Nanobody design against an actinomycete DEAD/DEAH box helicase

The target was a DEAD/DEAH box helicase from Actinomycetes, possibly just one domain of it. The site was a stretch of loop running into a helix, together with a nearby strand and neighbouring loops.

Target sequence: MVLAAADPANAYGAALPWPEPPEGAGHKPGRKAGSLVVLVDGDLTLYMERGGKTLLAWPTDPEDPSLRAAAEALANAARAGALGTVTVERTNGVSALTSPLGRALESAGFNATPRGLRLRA

Starting nanobody (VHH): EVQLVESGGGQVETGGSLRLSCQASGSISSFNNMAWFRQRPGKEREFVATIWMYDGHTTYGSSVKGRFTISRDNAKSTVYLQMNSLKPEDTAVYYCYALRGNRESWGQGTQVTVSS

Predicted complex (target, then binder):
């Protein structure tokens, strides 16, 4: 489920604390305008900064079912036109292209570009 | 901490080939992936290719797909970049990259120059 970070249906940063950011991330999640969360079975799985270039991902195994489900949810939202053109450049402070999330995004239909992973509507 | 040492750079004519090597200080079988990035003159560092260690899956940047091949030799703790059909636009410093856990490691880079 893809939600605005400030959506009332997202409990993180309101009724629940944000989980600790993944190590090395260099930024923290927040209920900021334009930011999104991806919840899988109610668990915070991804956090996307406004613009879609920088993500946090809590699962770190590229074969984790929740990571794959979250990547598919992002791809579906992008294909439906809900996100516009998204190029994911960094995840957890490292290149998206070489990250576990990046592997899941590629499997969900994102394509490698010189700067990041892109899926067009 | 992983140390990465690139070799095989040099000067080559358009249409030529080079093979880059990157030797890691430890076993690469435990890495998430190894990759090549490059920095062309006046441009930001850009992705070239990656190879995932657990299943050997490869991903290539669109500008090199079909011309470059990334491969590995786990016994030598080494990753290769075979560069064919080289173009002047491939002139860059090529950097080896490794990810283990969530820690990135970078080599010092090797210069590749493709002349007209």
């Amino acid at each position: 489920m893809v939600l605005a970070a400030a959506d009332p249906a997202n409990a993180y940063g309101a009724a629940l604390p944000w989980p600790e950011p993944p190590e090395g991330a260099g930024h923290k999640p927040g209920r900021k305008a334009g930011s999104l969360v991806v919840l899988v079975d109610g668990d915070l799985t991804l956090y996307m900064e406004r613009g879609g270039k920088t993500l946090l991902a809590w699962p770190t195994d590229p074969e984790d079912p929740s990571l794959r489900a979250a990547a598919e949810a992002l791809a579906n939202a992008a294909r439906a036109g809900a996100l516009g053109t998204v190029t994911v450049e960094r995840t957890n402070g490292v290149s998206a292209l070489t990250s576990p999330l990046g592997r899941a995004l590629e499997s969900a239909g994102f394509n490698a570009t010189p700067r990041g992973l892109r899926l067009r509507a | 901490e992983v140390q990465l040492v690139e070799s095989g750079g040099g000067q080559v004519e358009t249409g030529g080939s080079l093979r880059l090597s990157c030797q890691a200080s430890g076993s690469i079988s435990s890495f998430n992936n190894m990759a090549w990035f490059r920095q062309r003159p006046g441009k930001e560092r850009e992705f070239v290719a990656t190879i995932w260690m657990y299943d050997g899956h490869t991903t290539y940047g669109s500008s090199v797909k079909g011309r470059f091949t990334i491969s590995r030799d786990n016994a030598k703790s080494t990753v290769y970049l075979q560069m064919n059909s080289l173009k002047p636009e491939d002139t860059a410093v090529y950097y080896c990259y490794a990810l283990r856990g969530n820690r990135e490691s970078w080599g010092q880079g090797t210069q590749v120059t493709v002349s007209s």

All structures and outcomes here were computed, and none was verified by experiment. Numbering is sequential along each chain and follows no antibody scheme. Each variant was made from the best design so far and compared with it.

1. W52L, Y54E and D55W, all in CDR2, were predicted to be highly damaging. The binder's Trp52 had covered the target's Thr98, Ser99, Pro100 and Arg103, while Tyr54 had hydrogen-bonded to Arg103 and Asp55 had formed a salt bridge with it. The variant had no reliable binding mode. Replacing so much of the arginine's surroundings at once was a plausible cause.

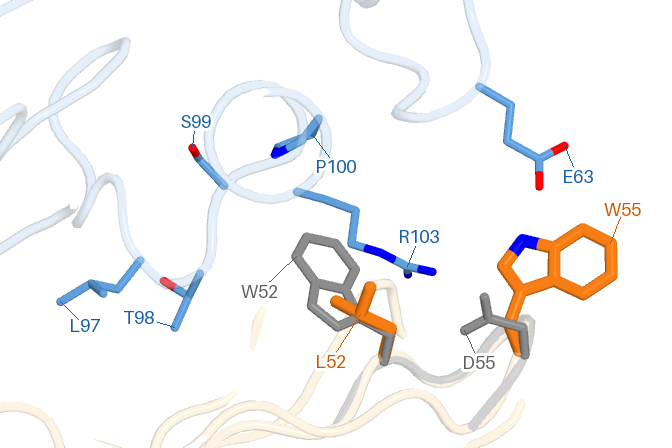
W52L and D55W laid onto the earlier pose near target Thr98, Pro100 and Arg103, with old side chains gray, new ones orange and target residues blue. Dashes in these pictures mark polar contacts in a single prediction; the text follows the consensus of the predictions, so the two can differ.

2. With T50R, T59N and Y97F, the design underperformed badly in silico. In CDR2, Thr50 had grazed target Leu97 and Thr98, and Thr59 had hydrogen-bonded to target Glu106. Tyr97 in CDR3 had hydrogen-bonded to target Thr98. No dependable pose remained, so crowding by the long arginine could not be distinguished from the loss of either hydroxyl at 59 or 97.

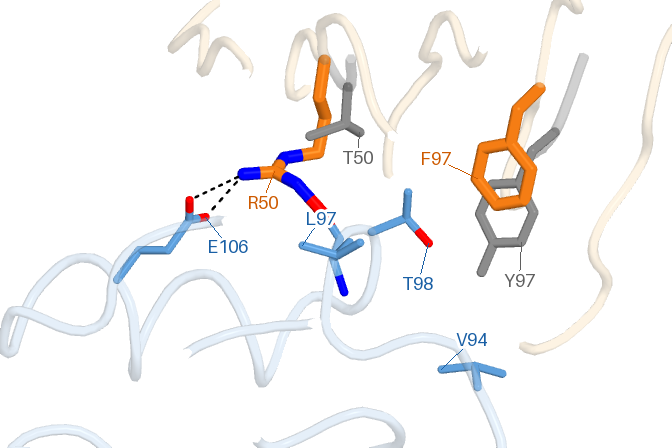
T50R and Y97F near target Leu97, Thr98 and Glu106.

3. N32Y, Y97I and E104V underperformed in silico. Tyr32 gave CDR1 new contact with target Pro62 and Pro100. In CDR3, Ile97 still touched target Thr98 and Val104 still touched target Val94, but neither side chain could hydrogen-bond. The bonds to Thr98 and the Ser95 backbone disappeared, as did the one from binder Asn102 to the target's Asn92 backbone. Together these losses may have outweighed the added packing.

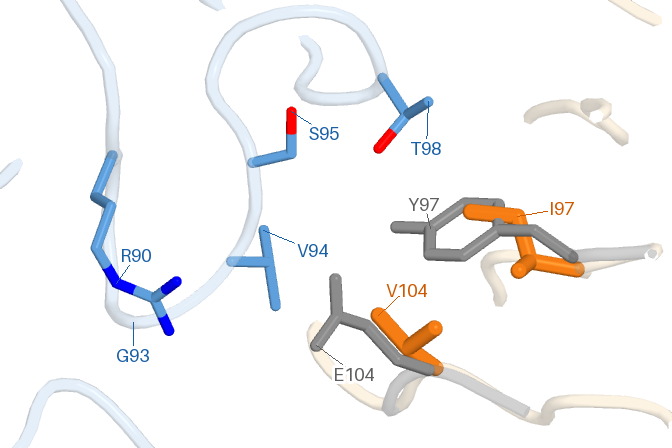
E104V and Y97I near target Val94, Ser95 and Thr98.

4. The combination N33H, T59K and L99Q was predicted to do severe damage. Asn33 in CDR1 had hydrogen-bonded to the target's Thr98 backbone, Thr59 had engaged Glu106, and Leu99 in CDR3 had brushed Val94 and Thr98. Although a lysine might seem a good partner for Glu106, the variant could not be placed with confidence, and the cause stayed unresolved.

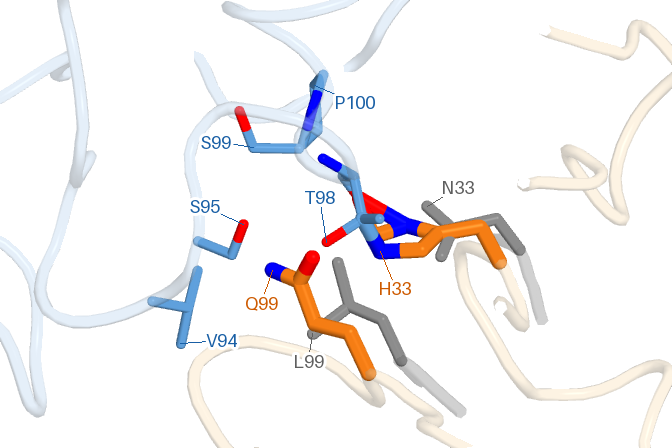
N33H and L99Q near target Val94, Thr98 and Ser99.

5. F31L, N33S and W52D outperformed the starting design in silico and were carried forward. Position 31 in CDR1 had no consistent target contact before or after. The smaller Ser33 kept the hydrogen bond to the Thr98 backbone, and Asp52 traded tryptophan's broad contact for a salt bridge with target Arg103. That charge pairing may have compensated for Tyr54 losing its hold on Pro62 and its bond to Arg103, and for Asn102 losing its bond to Asn92. No single change could be credited.

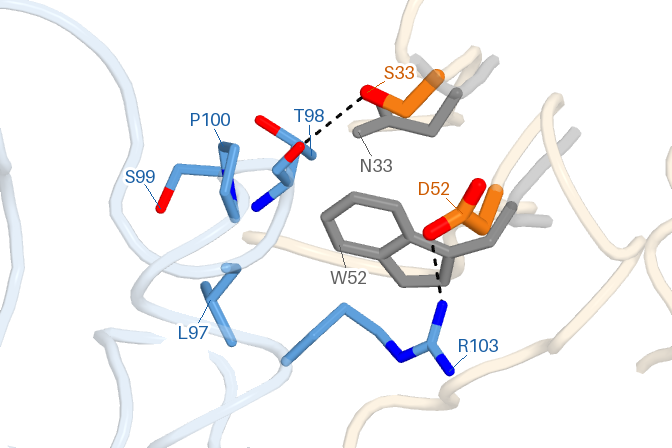
W52D and N33S near target Thr98, Pro100 and Arg103.

6. N102Y alone was predicted to be damaging. Asn102 in CDR3 had hydrogen-bonded to the backbone of target Glu23, whereas the tyrosine simply lay against target Asn92. A new backbone hydrogen bond between binder Ser62 and target Ala112 did not make up the difference. A compact amide seemed better suited to reaching the exposed backbone than a large ring.

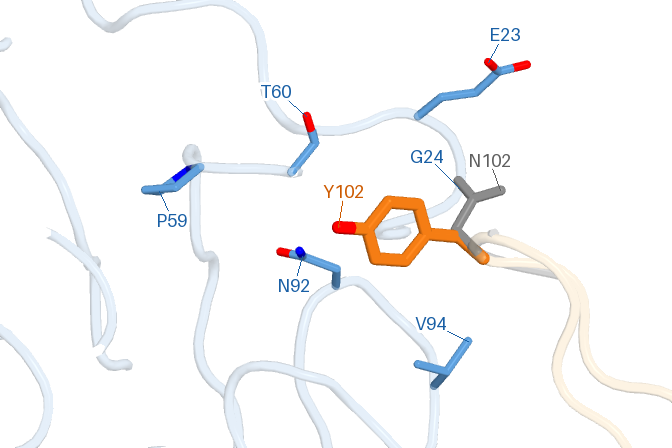
N102Y near target Glu23, Gly24 and Asn92.

7. D52Q, Y97D and L99Y underperformed by a wide margin in silico. They removed the charge that paired position 52 with Arg103, put a carboxylate where Tyr97 had met Thr98, and enlarged Leu99 beside Val94. No credible pose was found. Burying an unpaired charge at 97 would be costly, but that was only one possible explanation.

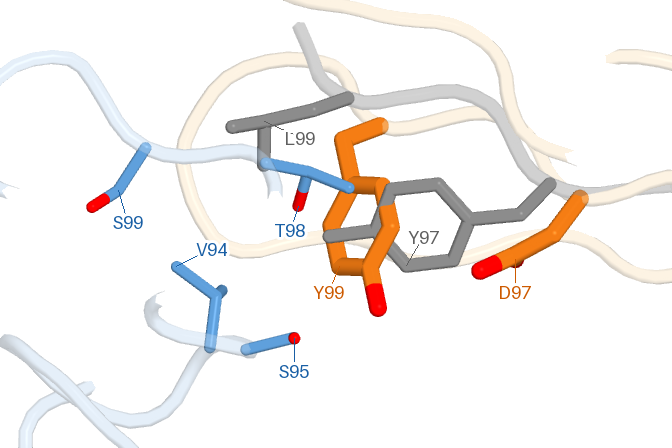
L99Y and Y97D near target Val94, Ser95 and Thr98.

8. On its own, Y97G was predicted to be very damaging. Glycine removed both the ring that rested against target Thr98 and the hydroxyl that bonded to it, and the complex lost any well-defined arrangement. Position 97 evidently needed a side chain, perhaps to fill the space beside Thr98 or to steady the base of CDR3.

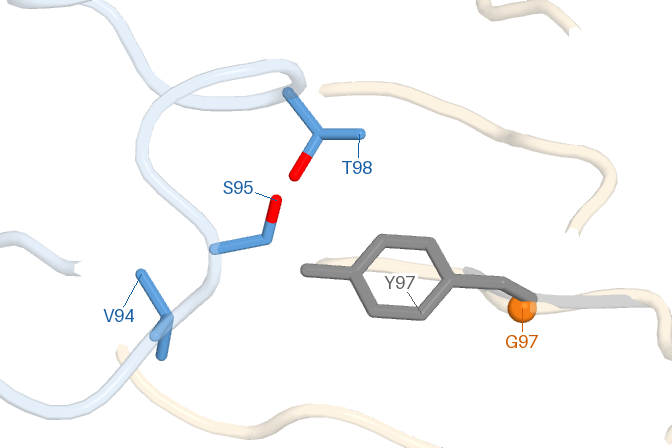
Y97G laid onto the earlier pose near target Val94, Ser95 and Thr98.

9. A variant carrying T50P, Y97I and L99K strongly underperformed in silico. Thr50 had lightly touched target Leu97 and Thr98, Tyr97 had bonded to Thr98, and Leu99 had leaned on Val94. With no trustworthy pose, the reasons were speculative: proline could have distorted the strand leading into CDR2, and lysine was a poor chemical match for a valine.

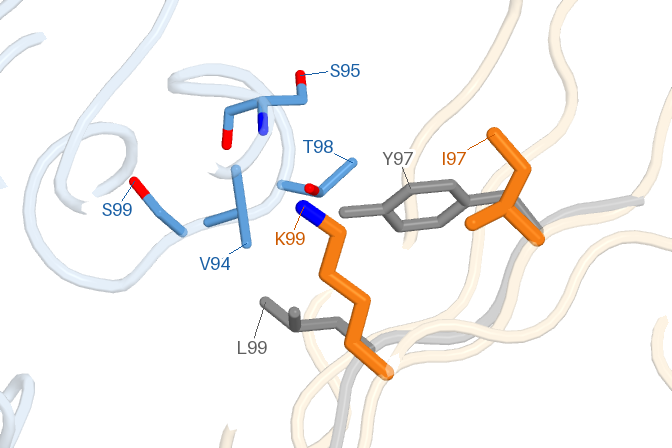
L99K and Y97I laid onto the earlier pose near target Val94 and Thr98.

10. H57Y with N102H was predicted to be severely damaging. His57 in CDR2 had lain against target Arg103 and hydrogen-bonded to Glu106, while Asn102 had reached Glu23. Afterwards Tyr57 sat by target Thr85 and Arg118, and His102 touched Leu97 and bonded to Glu106. The nanobody had evidently shifted to another pose, so these contacts replaced the earlier arrangement instead of adding to it.

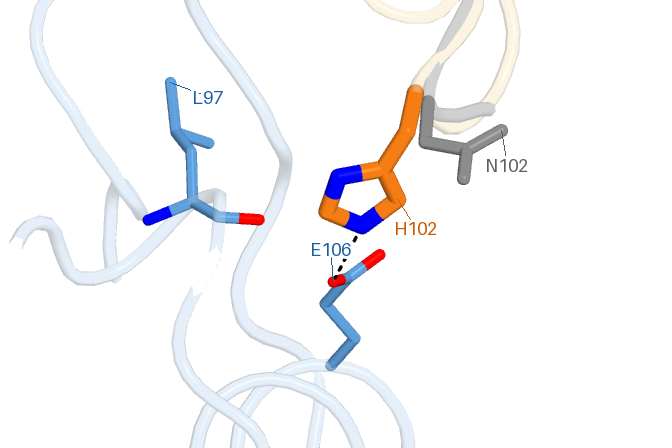
N102H near target Leu97 and Glu106, with the old binder laid onto the new pose.

11. The single change D52F was predicted to be advantageous and became part of the best design so far. The salt bridge from position 52 was lost, but the ring lay against both Thr98 and Arg103. Binder Phe47, Tyr54 and His57 also gained contact with target Ala112, Pro62 and Glu106, respectively. An aromatic face can suit an arginine well, and with Asp55 available to pair with the charge, filling this space was probably worth more than another carboxylate.

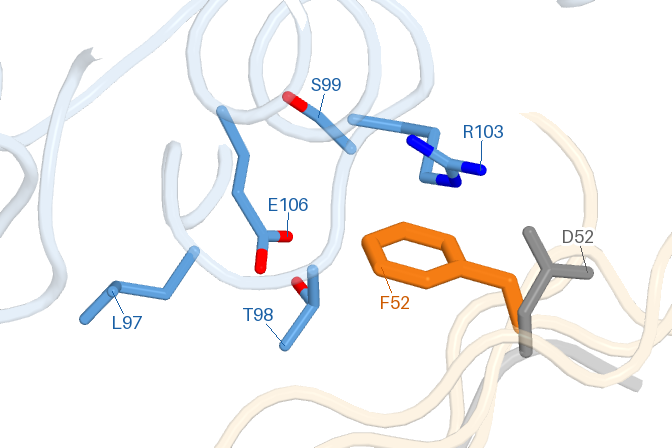
D52F near target Thr98, Ser99 and Arg103.

12. D55P underperformed sharply in silico. Asp55 had formed a salt bridge with target Arg103, which the proline only skimmed. Phe52 gained contact with Ser99, but Tyr54 left Pro62, and His57 lost both its contact with Arg103 and its bond to Glu106. The spread of losses suggested that proline reshaped CDR2 as well as removing the charge.

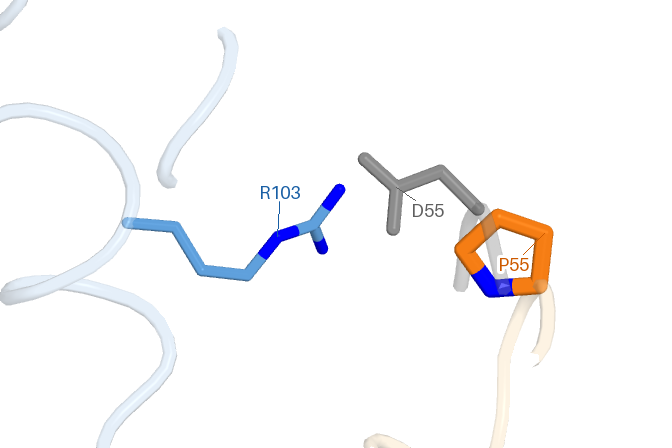
D55P beside target Arg103.

13. Pairing F52L with T59H was predicted to be highly damaging. Leu52 kept Arg103 but touched Pro100 in place of Thr98. His59 gave up threonine's hydrogen bond to Glu106 and bonded to the target's Leu97 backbone instead. His57 also lost packing against Glu106, and Asn102 lost a bond to Asn92 while gaining contact with Gly24. The weakened hold on Glu106 may have mattered, though the changes were not separated.

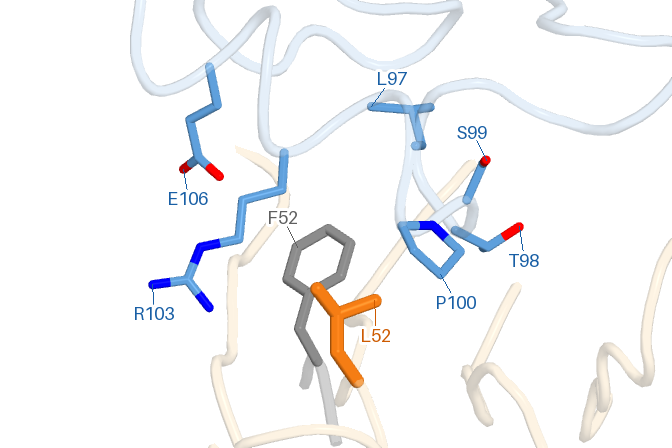
F52L near target Thr98, Pro100 and Arg103.

14. Y54R underperformed in silico. Tyr54 had spanned target Pro62, Glu63 and Arg103, while the arginine touched only Glu63, forming a salt bridge with it. An exposed salt bridge competes with water and apparently did not repay the ring's wider contact. The positive charge may also have been unwelcome near Arg103.

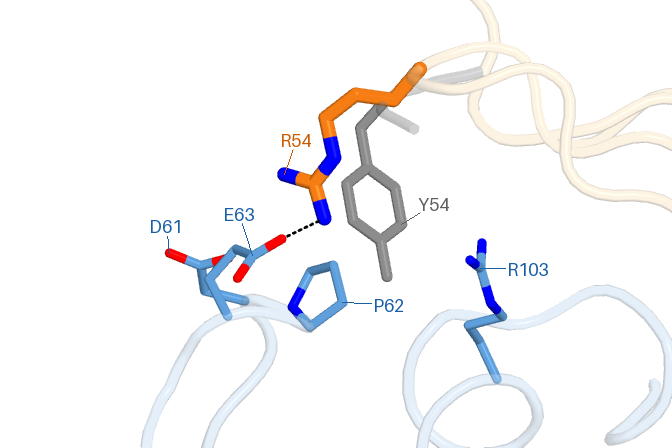
Y54R near target Pro62, Glu63 and Arg103.

15. Together, T50N, F52V and E104D were predicted to be damaging. Asn50 stayed against Thr98 but lacked the bond that Thr50 by then made to the target's Leu97 backbone. Val52 scarcely reached Arg103 and left Thr98. Asp104 kept Val94 but lost glutamate's salt bridge with Arg90 and its bond to the Ser95 backbone. Contacts from His57 to Glu106 and from Asn102 to Asn92 also fell away. The side chains at 52 and 104 may simply have been too short.

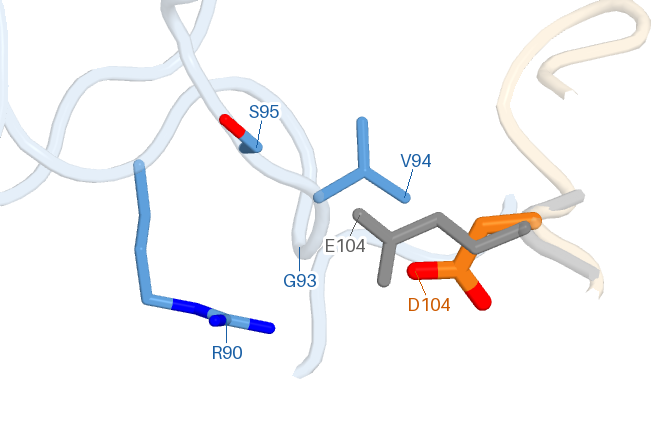
E104D near target Arg90, Val94 and Ser95.

16. N32L with Y97L outperformed the best design so far in silico, and both were kept. Asn32 had only grazed target Pro100, whereas Leu32 nestled against Pro62 and Pro100, whose nonpolar rings suit a leucine. Leu97 stayed against target Thr98 without tyrosine's hydrogen bond, and Phe52 gained contact with Ser99. That bond was therefore dispensable here. Credit remained shared, especially as Tyr32 had reached the same prolines in variant 3, which underperformed.

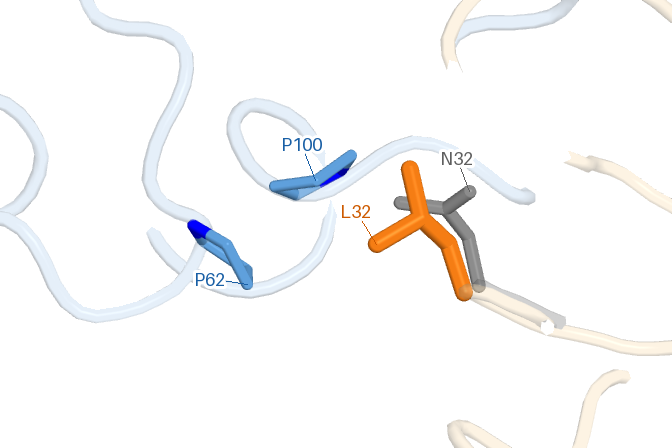
N32L beside target Pro62 and Pro100.

Variant 16 was the best design overall. It carried F31L, N32L, N33S, W52F and Y97L, had a confidently predicted interface, and far outperformed the starting nanobody in silico.

Final sequence: EVQLVESGGGQVETGGSLRLSCQASGSISSLLSMAWFRQRPGKEREFVATIFMYDGHTTYGSSVKGRFTISRDNAKSTVYLQMNSLKPEDTAVYYCLALRGNRESWGQGTQVTVSS

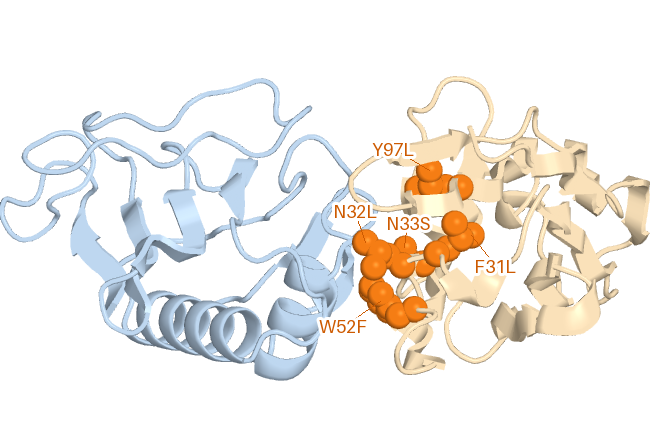
The whole final complex, with the target pale blue, the binder pale orange and side chains that differ from the start as orange spheres.

The predictions favored enclosing target Thr98 with binder Phe37, Thr50, Phe52 and Leu97, while Ser33 and Thr50 hydrogen-bonded to the nearby backbone. Position 97 worked with tyrosine or leucine and suffered badly with glycine. At target Arg103, they favored an aromatic ring at 52 alongside an acid at 55, with His57 and Thr59 offering hydrogen bonds to Glu106. Leu32 and Tyr54 supplied nonpolar surface for target Pro62 and Pro100.

In CDR3, the favored design had Leu99 against target Val94, a small amide at 102 for the Glu23 and Asn92 backbones, and a glutamate at 104 long enough to reach Arg90 and Ser95. The framework contributed too, though it was never varied at these positions: Phe47 met target Leu97, Ala112 and Pro114, Glu46 touched Pro114, and Glu44 paired with Arg115.

The clearest things to avoid, each tested alone, were glycine at 97, proline at 55, arginine at 54 and tyrosine at 102. Replacements at 50, 57, 59, 99 and 104 appeared only in combinations that underperformed, so the case for keeping those residues was less direct.